Fitting a nanobody to the bacterial phosphocarrier protein HPr

This site on HPr poses a mixed chemical problem. Its helices expose leucine, isoleucine and valine close to arginines, a glutamate and a loop histidine. A binder has to cover the greasy surface without stranding polar groups away from water or a partner.

The HPr sequence is: MIRKKFVINAKYGVHLRPAVRIYEAIKDSRSKVEIKKDDNVVDARSTLGIITLNILPGDTIEIIVNGPDEQEVIERLTNLIEYQRLGEEDDN

The starting nanobody is: QVQLQESGGGLVQAGGSLRLSCAASGSTSSIIGMGWYRQAPGKQREFVAISEGGGTAYAGSVKGRFTISRDNAKNTVYLQMNSLEPEDTAVYYCNVGTYYRDYWGQGTQVTVSA

Predicted structure:
Amino acid sequence: MIRKKFVINAKYGVHLRPAVRIYEAIKDSRSKVEIKKDDNVVDARSTLGIITLNILPGDTIEIIVNGPDEQEVIERLTNLIEYQRLGEEDDN
Amino acid sequence: QVQLQESGGGLVQAGGSLRLSCAASGSTSSIIGMGWYRQAPGKQREFVAISEGGGTAYAGSVKGRFTISRDNAKNTVYLQMNSLEPEDTAVYYCNVGTYYRDYWGQGTQVTVSA
């Protein structure tokens, strides 16, 4: 099990397209992936679930990965969130 | 490219209703979801409602009062807003997602007076 916190820096937080990018980064993984904000936890394979967290710029989330490929999953999510900024075009 | 045209905003007294529309045109075949966000003065843009695949979701503050619906033949999403409160005052933005990018409308003002 890996737990990692992220500060979200995308201009409009995690709306539809960022939620889809998160899903696509993990959809073929054999690990369970959850996203936590405050007291709310959602399945990262649910784009509607991710959106209902209402993740805004500056929010801290925790991603919880548990499974056989958990290290690869967390590395992929770290690159997506911290390096690619969830693919935000307005900041590029 | 996708172009968005929002309409339906305005001034209404508390307890009133408005219906927002957002029509998408252009390269619409790759649209995977359509939704609504809002931004009140001095606040960040926040989630209101989304229609994606066969499902819908709502922010807790609007659940039971707002209803999202889609007409896929027209590539149009609607937001029916009932029992409006002054706290619902904001610019409402249509958000449309494709595999390739996000699109945002210009926004429509909703003002709810006490």
């Amino acid at each position: 099990m890996i737990r990692k916190k992220f500060v979200i820096n995308a201009k409009y937080g995690v709306h539809l397209r960022p939620a889809v990018r998160i899903y696509e980064a993990i959809k073929d993984s054999r690990s369970k992936v959850e996203i936590k904000k405050d007291d709310n936890v959602v399945d990262a394979r649910s784009t509607l679930g991710i959106i209902t967290l209402n993740i805004l710029p500056g929010d801290t989330i925790e991603i919880i990965v548990n499974g056989p490929d958990e290290q690869e999953v967390i590395e992929r999510l770290t690159n997506l969130i911290e390096y690619q900024r969830l693919g935000e075009e307005d900041d590029n | 490219q996708v172009q968005l045209q929002e309409s339906g905003g305005g001034l209404v007294q508390a307890g009133g209703s408005l219906r927002l529309s957002c029509a998408a045109s252009g390269s619409t075949s790759s649209i995977i979801g359509m939704g609504w966000y809002r931004q009140a003065p001095g606040k960040q843009r926040e989630f209101v409602a989304i229609s994606e695949g066969g499902g819908t979701a709502y922010a807790g503050s609007v659940k039971g009062r707002f209803t999202i619906s889609r007409d896929n033949a027209k590539n149009t999403v609607y937001l029916q807003m009932n029992s409006l409160e002054p706290e619902d005052t904001a610019v409402y933005y249509c958000n449309v997602g494709t595999y390739y990018r996000d699109y945002w409308g210009q926004g429509t003002q909703v003002t709810v007076s006490a």

Numbering is sequential along each chain, with no antibody scheme applied. Every substitution is in the nanobody, and the residues it touches belong to HPr. All structures and binding effects are computed, not measured, and may be mistaken.

1. Tyrosine 58 to isoleucine replaces a CDR2 residue that grazes HPr's Thr52. Predicted affinity is about that of the starting design, which remains the current lead. Ile58 finds no lasting contact, suggesting that this position contributes little.

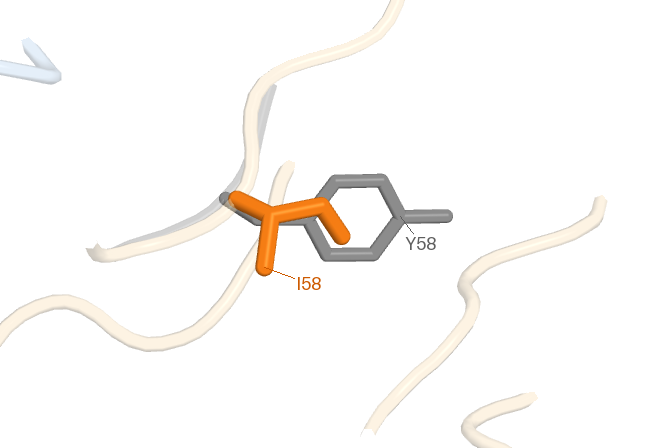
Tyrosine 58 to isoleucine, with no HPr residue near enough to draw; close-ups show old side chains gray, new ones orange and HPr residues blue. Here and below, any dashes link polar atoms that lie close in one sampled model; the description keeps to bonds found in a majority of the models.

2. Glutamate 52 to phenylalanine comes with threonine 98 to aspartate. Glu52, in CDR2, hydrogen-bonds to HPr's Thr47, while Thr98, in CDR3, brushes Arg17. With both installed, the nanobody is predicted to bind better and becomes the current lead. Phe52 lies against Leu16, Val20, Thr47 and Leu48, while Asp98 stays marginal. A ring plausibly suits this greasy patch better than a carboxylate, though neither substitution is tested alone.

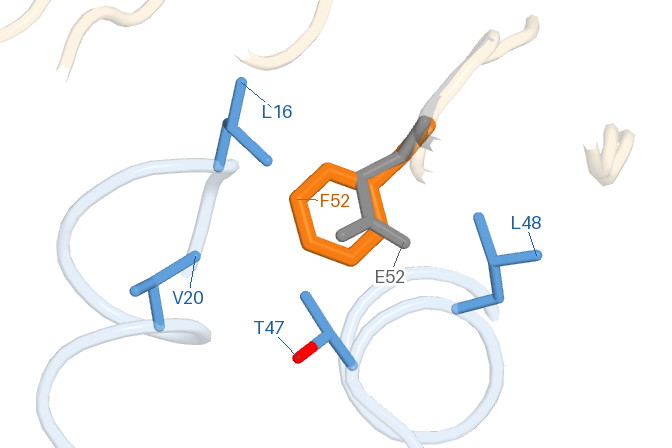
Glutamate 52 to phenylalanine, beside HPr's Leu16, Val20, Thr47 and Leu48.

3. Phenylalanine 52 to asparagine is paired with tyrosine 99 to lysine. The ring covers that patch, and the backbone of Tyr99 bonds to HPr's Arg17. The computed verdict on binding is unfavorable. Lys99 keeps the backbone bond, but Asn52 reaches only Leu48, so lost nonpolar coverage is a likely cause.

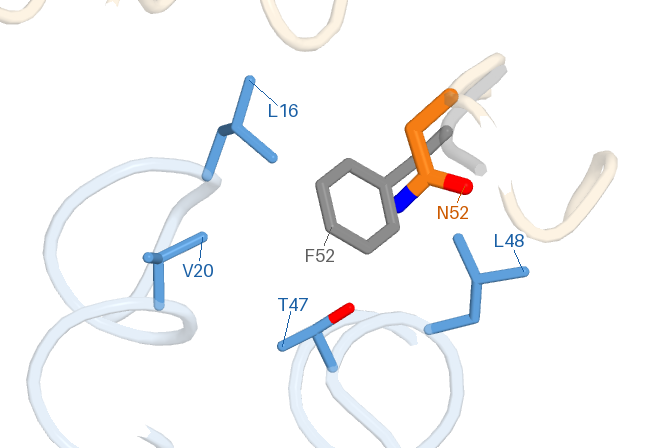
Phenylalanine 52 to asparagine, beside HPr's Leu16, Val20, Thr47 and Leu48.

4. Glycine 33 to tyrosine accompanies arginine 101 to asparagine. Gly33, in CDR1, skims HPr's Leu16, and Arg101 rests against Asp91. With these in place, predicted binding is far weaker than the current lead's. Tyr33 meets Leu16, but the nanobody's Phe52 loses Leu16 and Val20, perhaps crowded out. Asn101 also gives up the Asp91 contact.

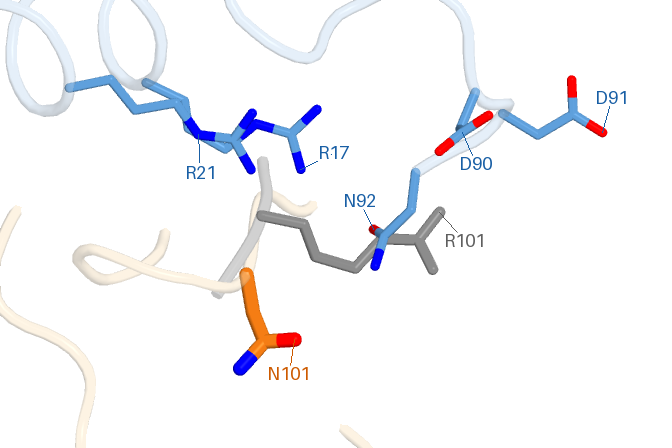
Arginine 101 to asparagine, near HPr's Arg17, Arg21 and Asp91.

5. This variant changes CDR3: aspartate 98 to tyrosine, tyrosine 100 to phenylalanine and aspartate 102 to threonine. Asp98 brushes HPr's Arg17, Tyr100's backbone bonds to Arg21, and Asp102 hydrogen-bonds to His15 while lying against Arg17. The modelled hold becomes much looser. Tyr98 has no stable partner, Phe100's backbone bonds to Arg17, and Thr102 trades His15 for Asp91 and Asn92. Removing acids near an arginine may outweigh the new contacts.

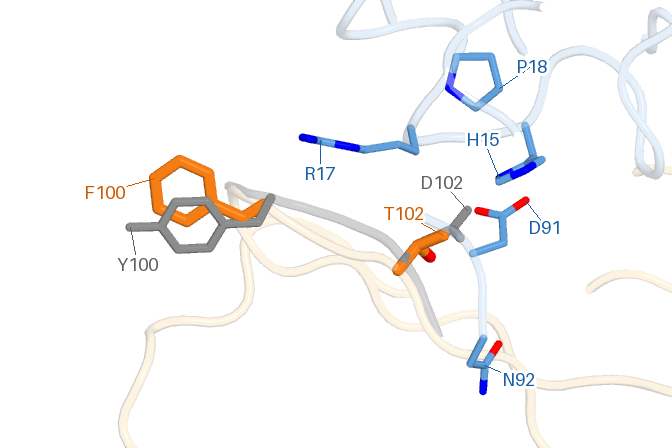
Aspartate 102 to threonine and tyrosine 100 to phenylalanine, near HPr's His15, Arg17, Asp91 and Asn92.

6. Glycine 33 to valine and aspartate 98 to glutamine alter residues that only graze HPr's Leu16 and Arg17, respectively. Relative to the current lead, they are predicted to strongly disfavor complex formation. No reliable binding arrangement emerges, so crowding at position 33 is only a guess.

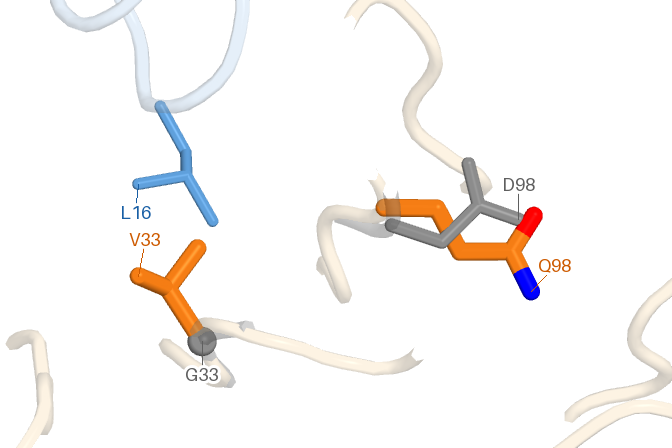
Glycine 33 to valine and aspartate 98 to glutamine, overlaid on the earlier pose with HPr's Leu16.

7. Tyrosine 58 to serine joins tyrosine 100 to aspartate and aspartate 102 to leucine. The old residues respectively graze HPr's Thr52, bond to Arg21 through the backbone, and engage His15 and Arg17. Predicted affinity falls sharply, and the nanobody cannot be placed with confidence. Leucine's side chain cannot hydrogen-bond to His15, which may contribute.

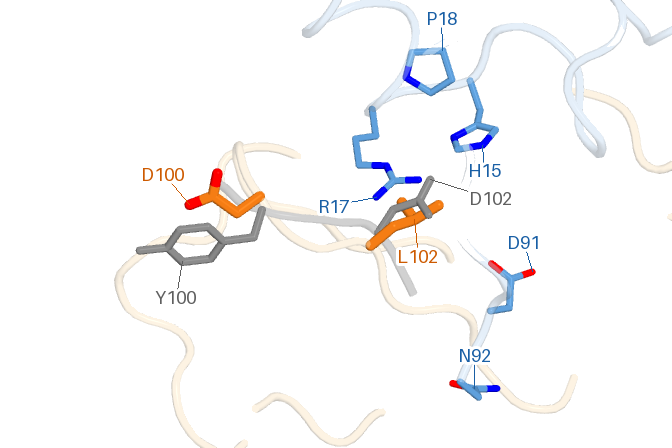
Aspartate 102 to leucine and tyrosine 100 to aspartate, near HPr's His15, Arg17 and Asp91.

8. Tyrosine 58 to arginine and aspartate 102 to valine revisit the light touch on HPr's Thr52 and the bond to His15. This variant is expected to be a far inferior binder, and its placement is uncertain. Since position 58 tolerates isoleucine, suspicion falls on losing Asp102, although the added arginine could also matter.

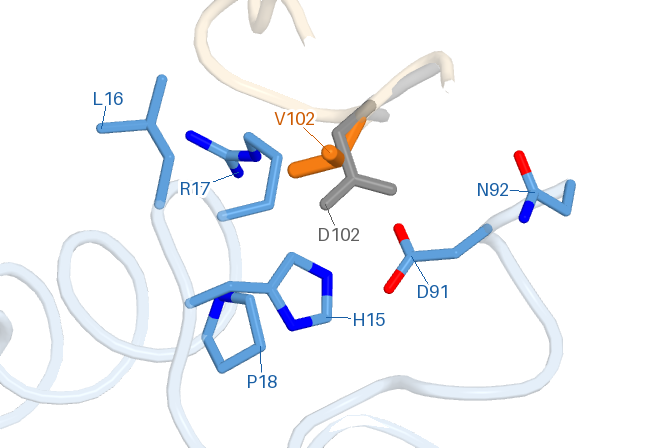
Aspartate 102 to valine, overlaid on the earlier pose near HPr's His15 and Arg17.

9. Isoleucine 32 to glutamate, phenylalanine 52 to methionine and glycine 55 to arginine arrive together. Ile32 skims HPr's Leu16, Arg17 and Val20, Phe52 covers the greasy patch, and Gly55 grazes Leu48. The prediction for binding is favorable, making this the current lead. Glu32 brushes Val20, Met52 meets Thr47, and Arg55 leans on Leu48. The nanobody's Ile50 regains Leu16, and its Tyr99 settles against Val20 and Arg21. Flexible methionine may let its neighbors seat better, but the credit cannot be divided.

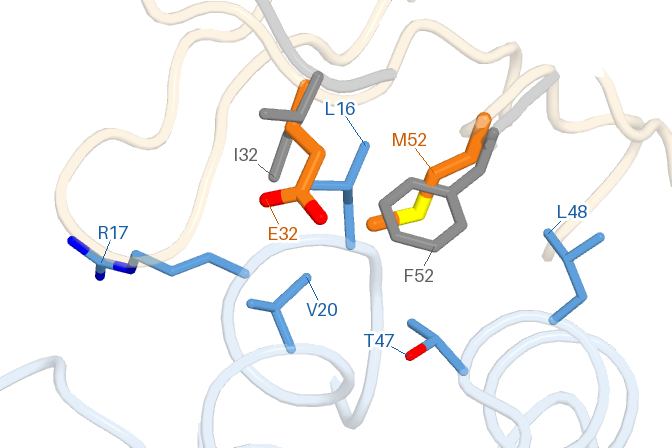
Phenylalanine 52 to methionine and isoleucine 32 to glutamate, near HPr's Leu16, Arg17, Val20 and Thr47.

10. Glutamate 32 to glutamine comes with tyrosine 99 to phenylalanine and aspartate 102 to glutamine. Glu32 brushes HPr's Val20, Tyr99 lies along Val20, Arg21 and Glu24, and Asp102 engages His15 and Arg17. Binding is predicted to be much weaker. The contacts do not explain this: they persist, and Gln102 even adds a hydrogen bond to Asp90. Losing negative charge near HPr's arginines is one possibility.

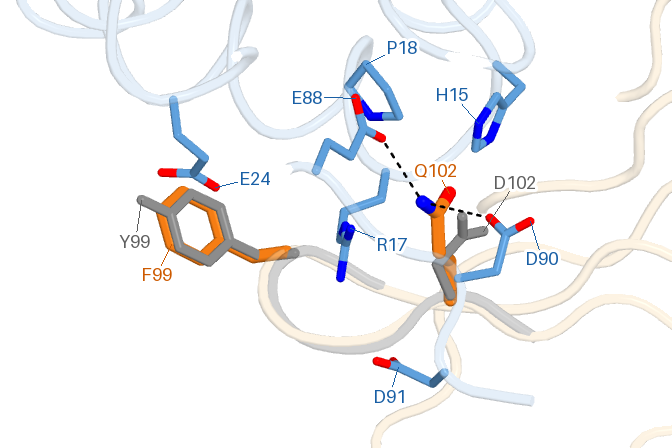
Tyrosine 99 to phenylalanine and aspartate 102 to glutamine, near HPr's His15, Arg17, Glu24 and Asp90.

11. Glycine 33 to alanine accompanies isoleucine 50 to aspartate and aspartate 98 to serine. Ile50, in CDR2, nestles among HPr's Leu16, Leu48 and Ile51, while Gly33 skims Leu16 and Asp98 skims Leu16 and Arg17. The computed hold is far looser, with no dependable model of the complex. Burying a charge among those hydrocarbons would be costly, making Asp50 a natural suspect.

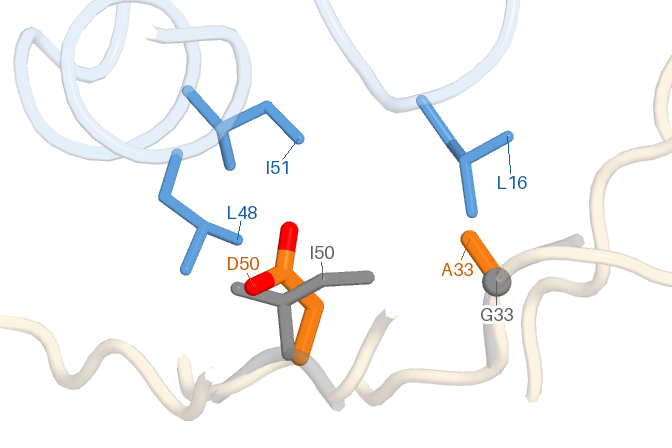
Isoleucine 50 to aspartate and glycine 33 to alanine, overlaid on the earlier pose with HPr's Leu16, Leu48 and Ile51.

12. Methionine 52 to valine is paired with glycine 97 to aspartate. Met52 touches HPr's Thr47, and Gly97, in CDR3, grazes Leu16. The pair is predicted to disfavor complex formation. Both new residues contact Leu16, and Asp97 forms a salt bridge with Arg17. However, the nanobody's Ile50 loses Ile51 and its Asp102 sits near HPr's like-charged Asp91. These costs may outweigh the bridge.

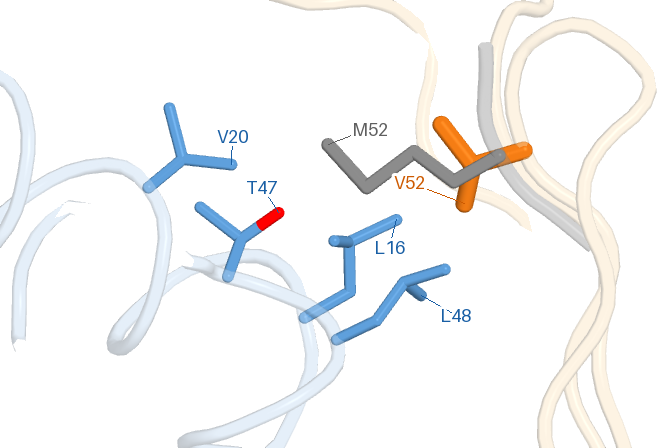
Methionine 52 to valine, beside HPr's Leu16, Val20, Thr47 and Leu48.

13. Alanine 57 to leucine enlarges a CDR2 side chain that rests on HPr's Leu48. Predicted affinity drops steeply, and no trustworthy pose results. This lone substitution keeps the position nonpolar, so the likely trouble is lack of room.

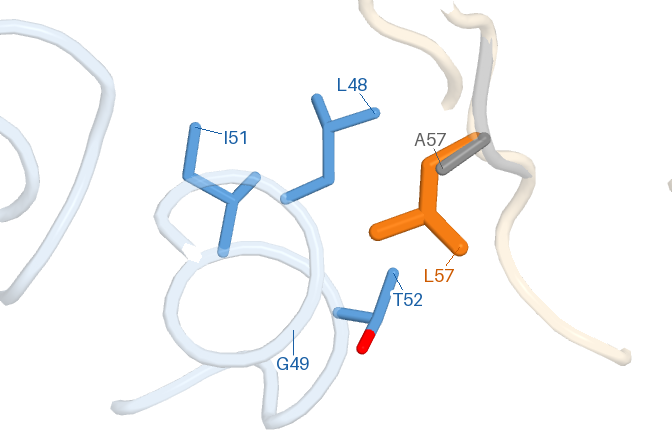
Alanine 57 to leucine, overlaid on the earlier pose near HPr's Leu48, Ile51 and Thr52.

14. Glutamate 32 to threonine and aspartate 102 to glutamate alter the residues that brush HPr's Val20 and bond to His15, respectively. The variant is modelled as a much poorer binder, with no settled placement. Position 102 keeps its charge, so either its length matters too or losing Glu32 is costly.

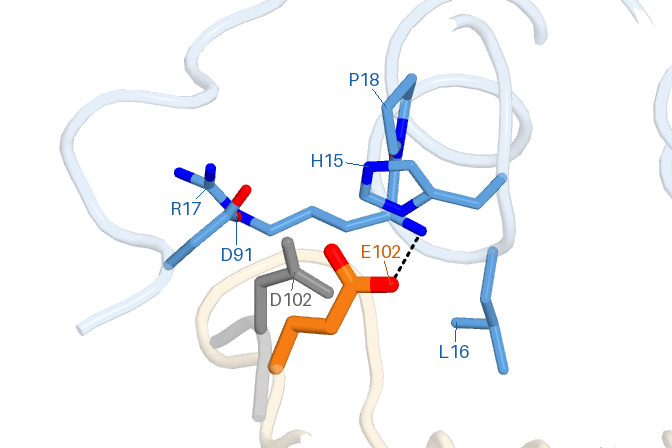
Aspartate 102 to glutamate, near HPr's His15, Arg17 and Asp91.

15. Isoleucine 50 to phenylalanine puts a ring where the old side chain meets HPr's Leu16, Leu48 and Ile51. The predicted effect on binding is strongly unfavorable. Phe50 touches the same residues, while the nanobody's Arg55 loses Leu48. The contacts explain little here, but a bulky, flat ring may fit the space poorly.

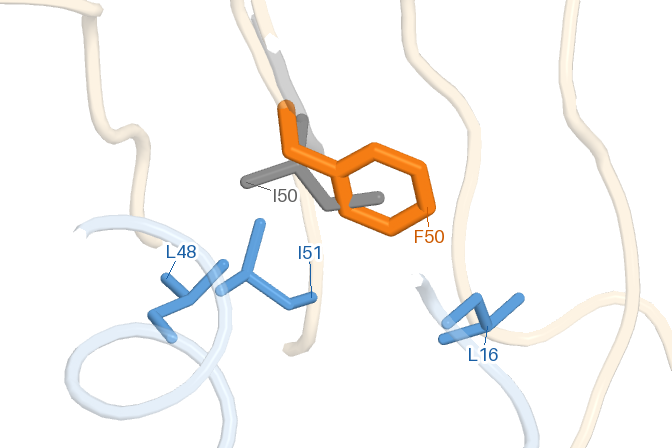
Isoleucine 50 to phenylalanine, among HPr's Leu16, Leu48 and Ile51.

16. Tyrosine 99 to isoleucine joins tyrosine 100 to valine and aspartate 102 to phenylalanine. Tyr99 spans HPr's Val20, Arg21 and Glu24, Tyr100 skims Arg17 and Arg21, and Asp102 bonds to His15. Computed binding is far weaker than the current lead's. Ile99 loses Arg21, Val100 has no consistent contact, and Phe102 exchanges His15 for Leu16 and Val20. The added grease probably cannot replace the lost hydrogen bonds.

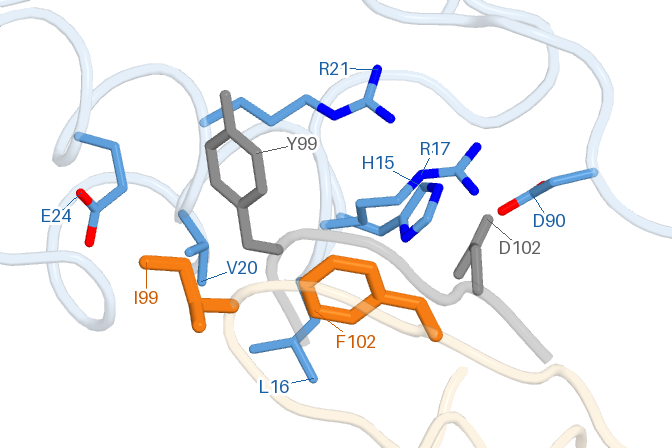
Tyrosine 99 to isoleucine and aspartate 102 to phenylalanine, near HPr's His15, Arg17, Val20 and Arg21.

17. Isoleucine 50 to phenylalanine is combined with asparagine 95 to valine. Ile50 sits among HPr's Leu16, Leu48 and Ile51, and Asn95 grazes His15 and Leu16. The predicted hold is much looser, and the binding arrangement is unresolved. Phe50 alone could account for this, and Val95 evidently offers no rescue.

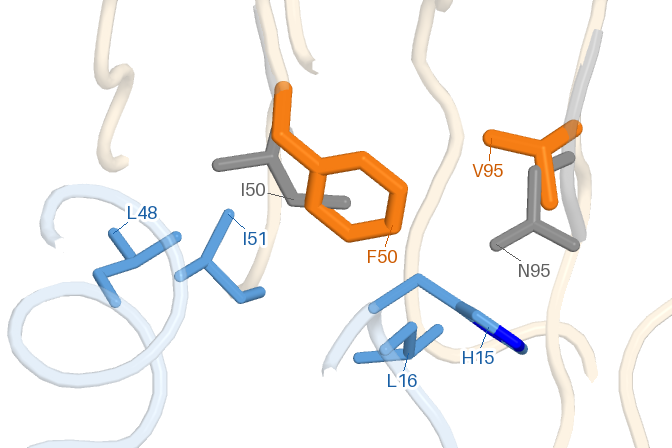
Isoleucine 50 to phenylalanine and asparagine 95 to valine, near HPr's His15, Leu16, Leu48 and Ile51.

18. Arginine 55 to glycine removes the side chain leaning on HPr's Leu48. Relative to the current lead, it is predicted to favor complex formation and is carried forward. Gly55 only grazes Leu48, while the nanobody's Glu32 now rests against Val20. Arginine may be a poor neighbor for leucine, and variant 9 probably gains despite it.

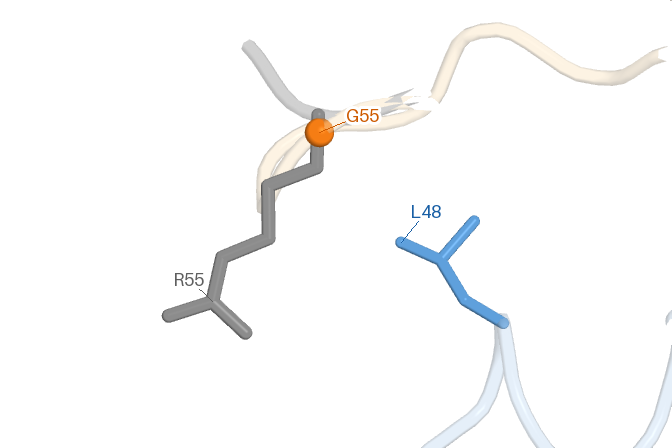
Arginine 55 to glycine, beside HPr's Leu48.

Variant 18 is the best design, predicted to bind far better than the start, with a confidently modelled interface. It carries isoleucine 32 to glutamate, glutamate 52 to methionine and threonine 98 to aspartate.

Its sequence is: QVQLQESGGGLVQAGGSLRLSCAASGSTSSIEGMGWYRQAPGKQREFVAISMGGGTAYAGSVKGRFTISRDNAKNTVYLQMNSLEPEDTAVYYCNVGDYYRDYWGQGTQVTVSA

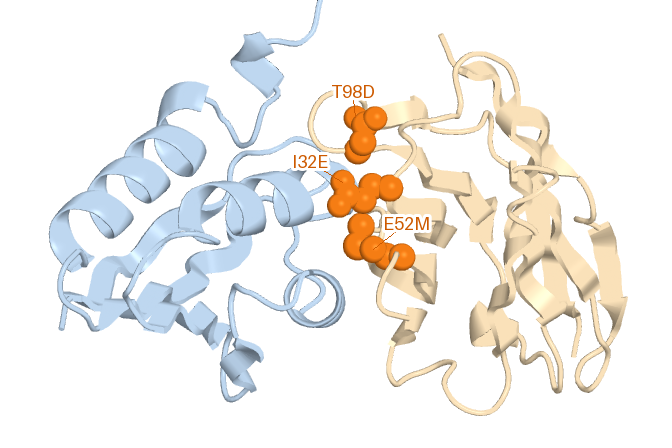
The final complex, with HPr pale blue, the nanobody pale orange and side chains differing from the start as orange spheres.

The predictions favor closely fitted nonpolar side chains over HPr's Leu16, Val20, Thr47, Leu48 and Ile51: isoleucine at nanobody position 50, methionine or phenylalanine at 52, and a small alanine at 57. The framework supplies further aromatic cover, with Phe47 on HPr's Ile51, Thr52 and Asn54, Tyr37 on His15, and Trp104 on Tyr12 and His15.

At the polar edge, they favor Asp102 against HPr's His15 and Arg17, and tyrosines at 99 and 100, whose backbones bond to Arg21 and Arg17. Every variant replacing Asp102 or Gly33 is predicted to bind far worse, although each also carries other substitutions. The clearest things to avoid, each tested alone, are extra bulk at 50 or 57 and arginine in place of glycine at 55.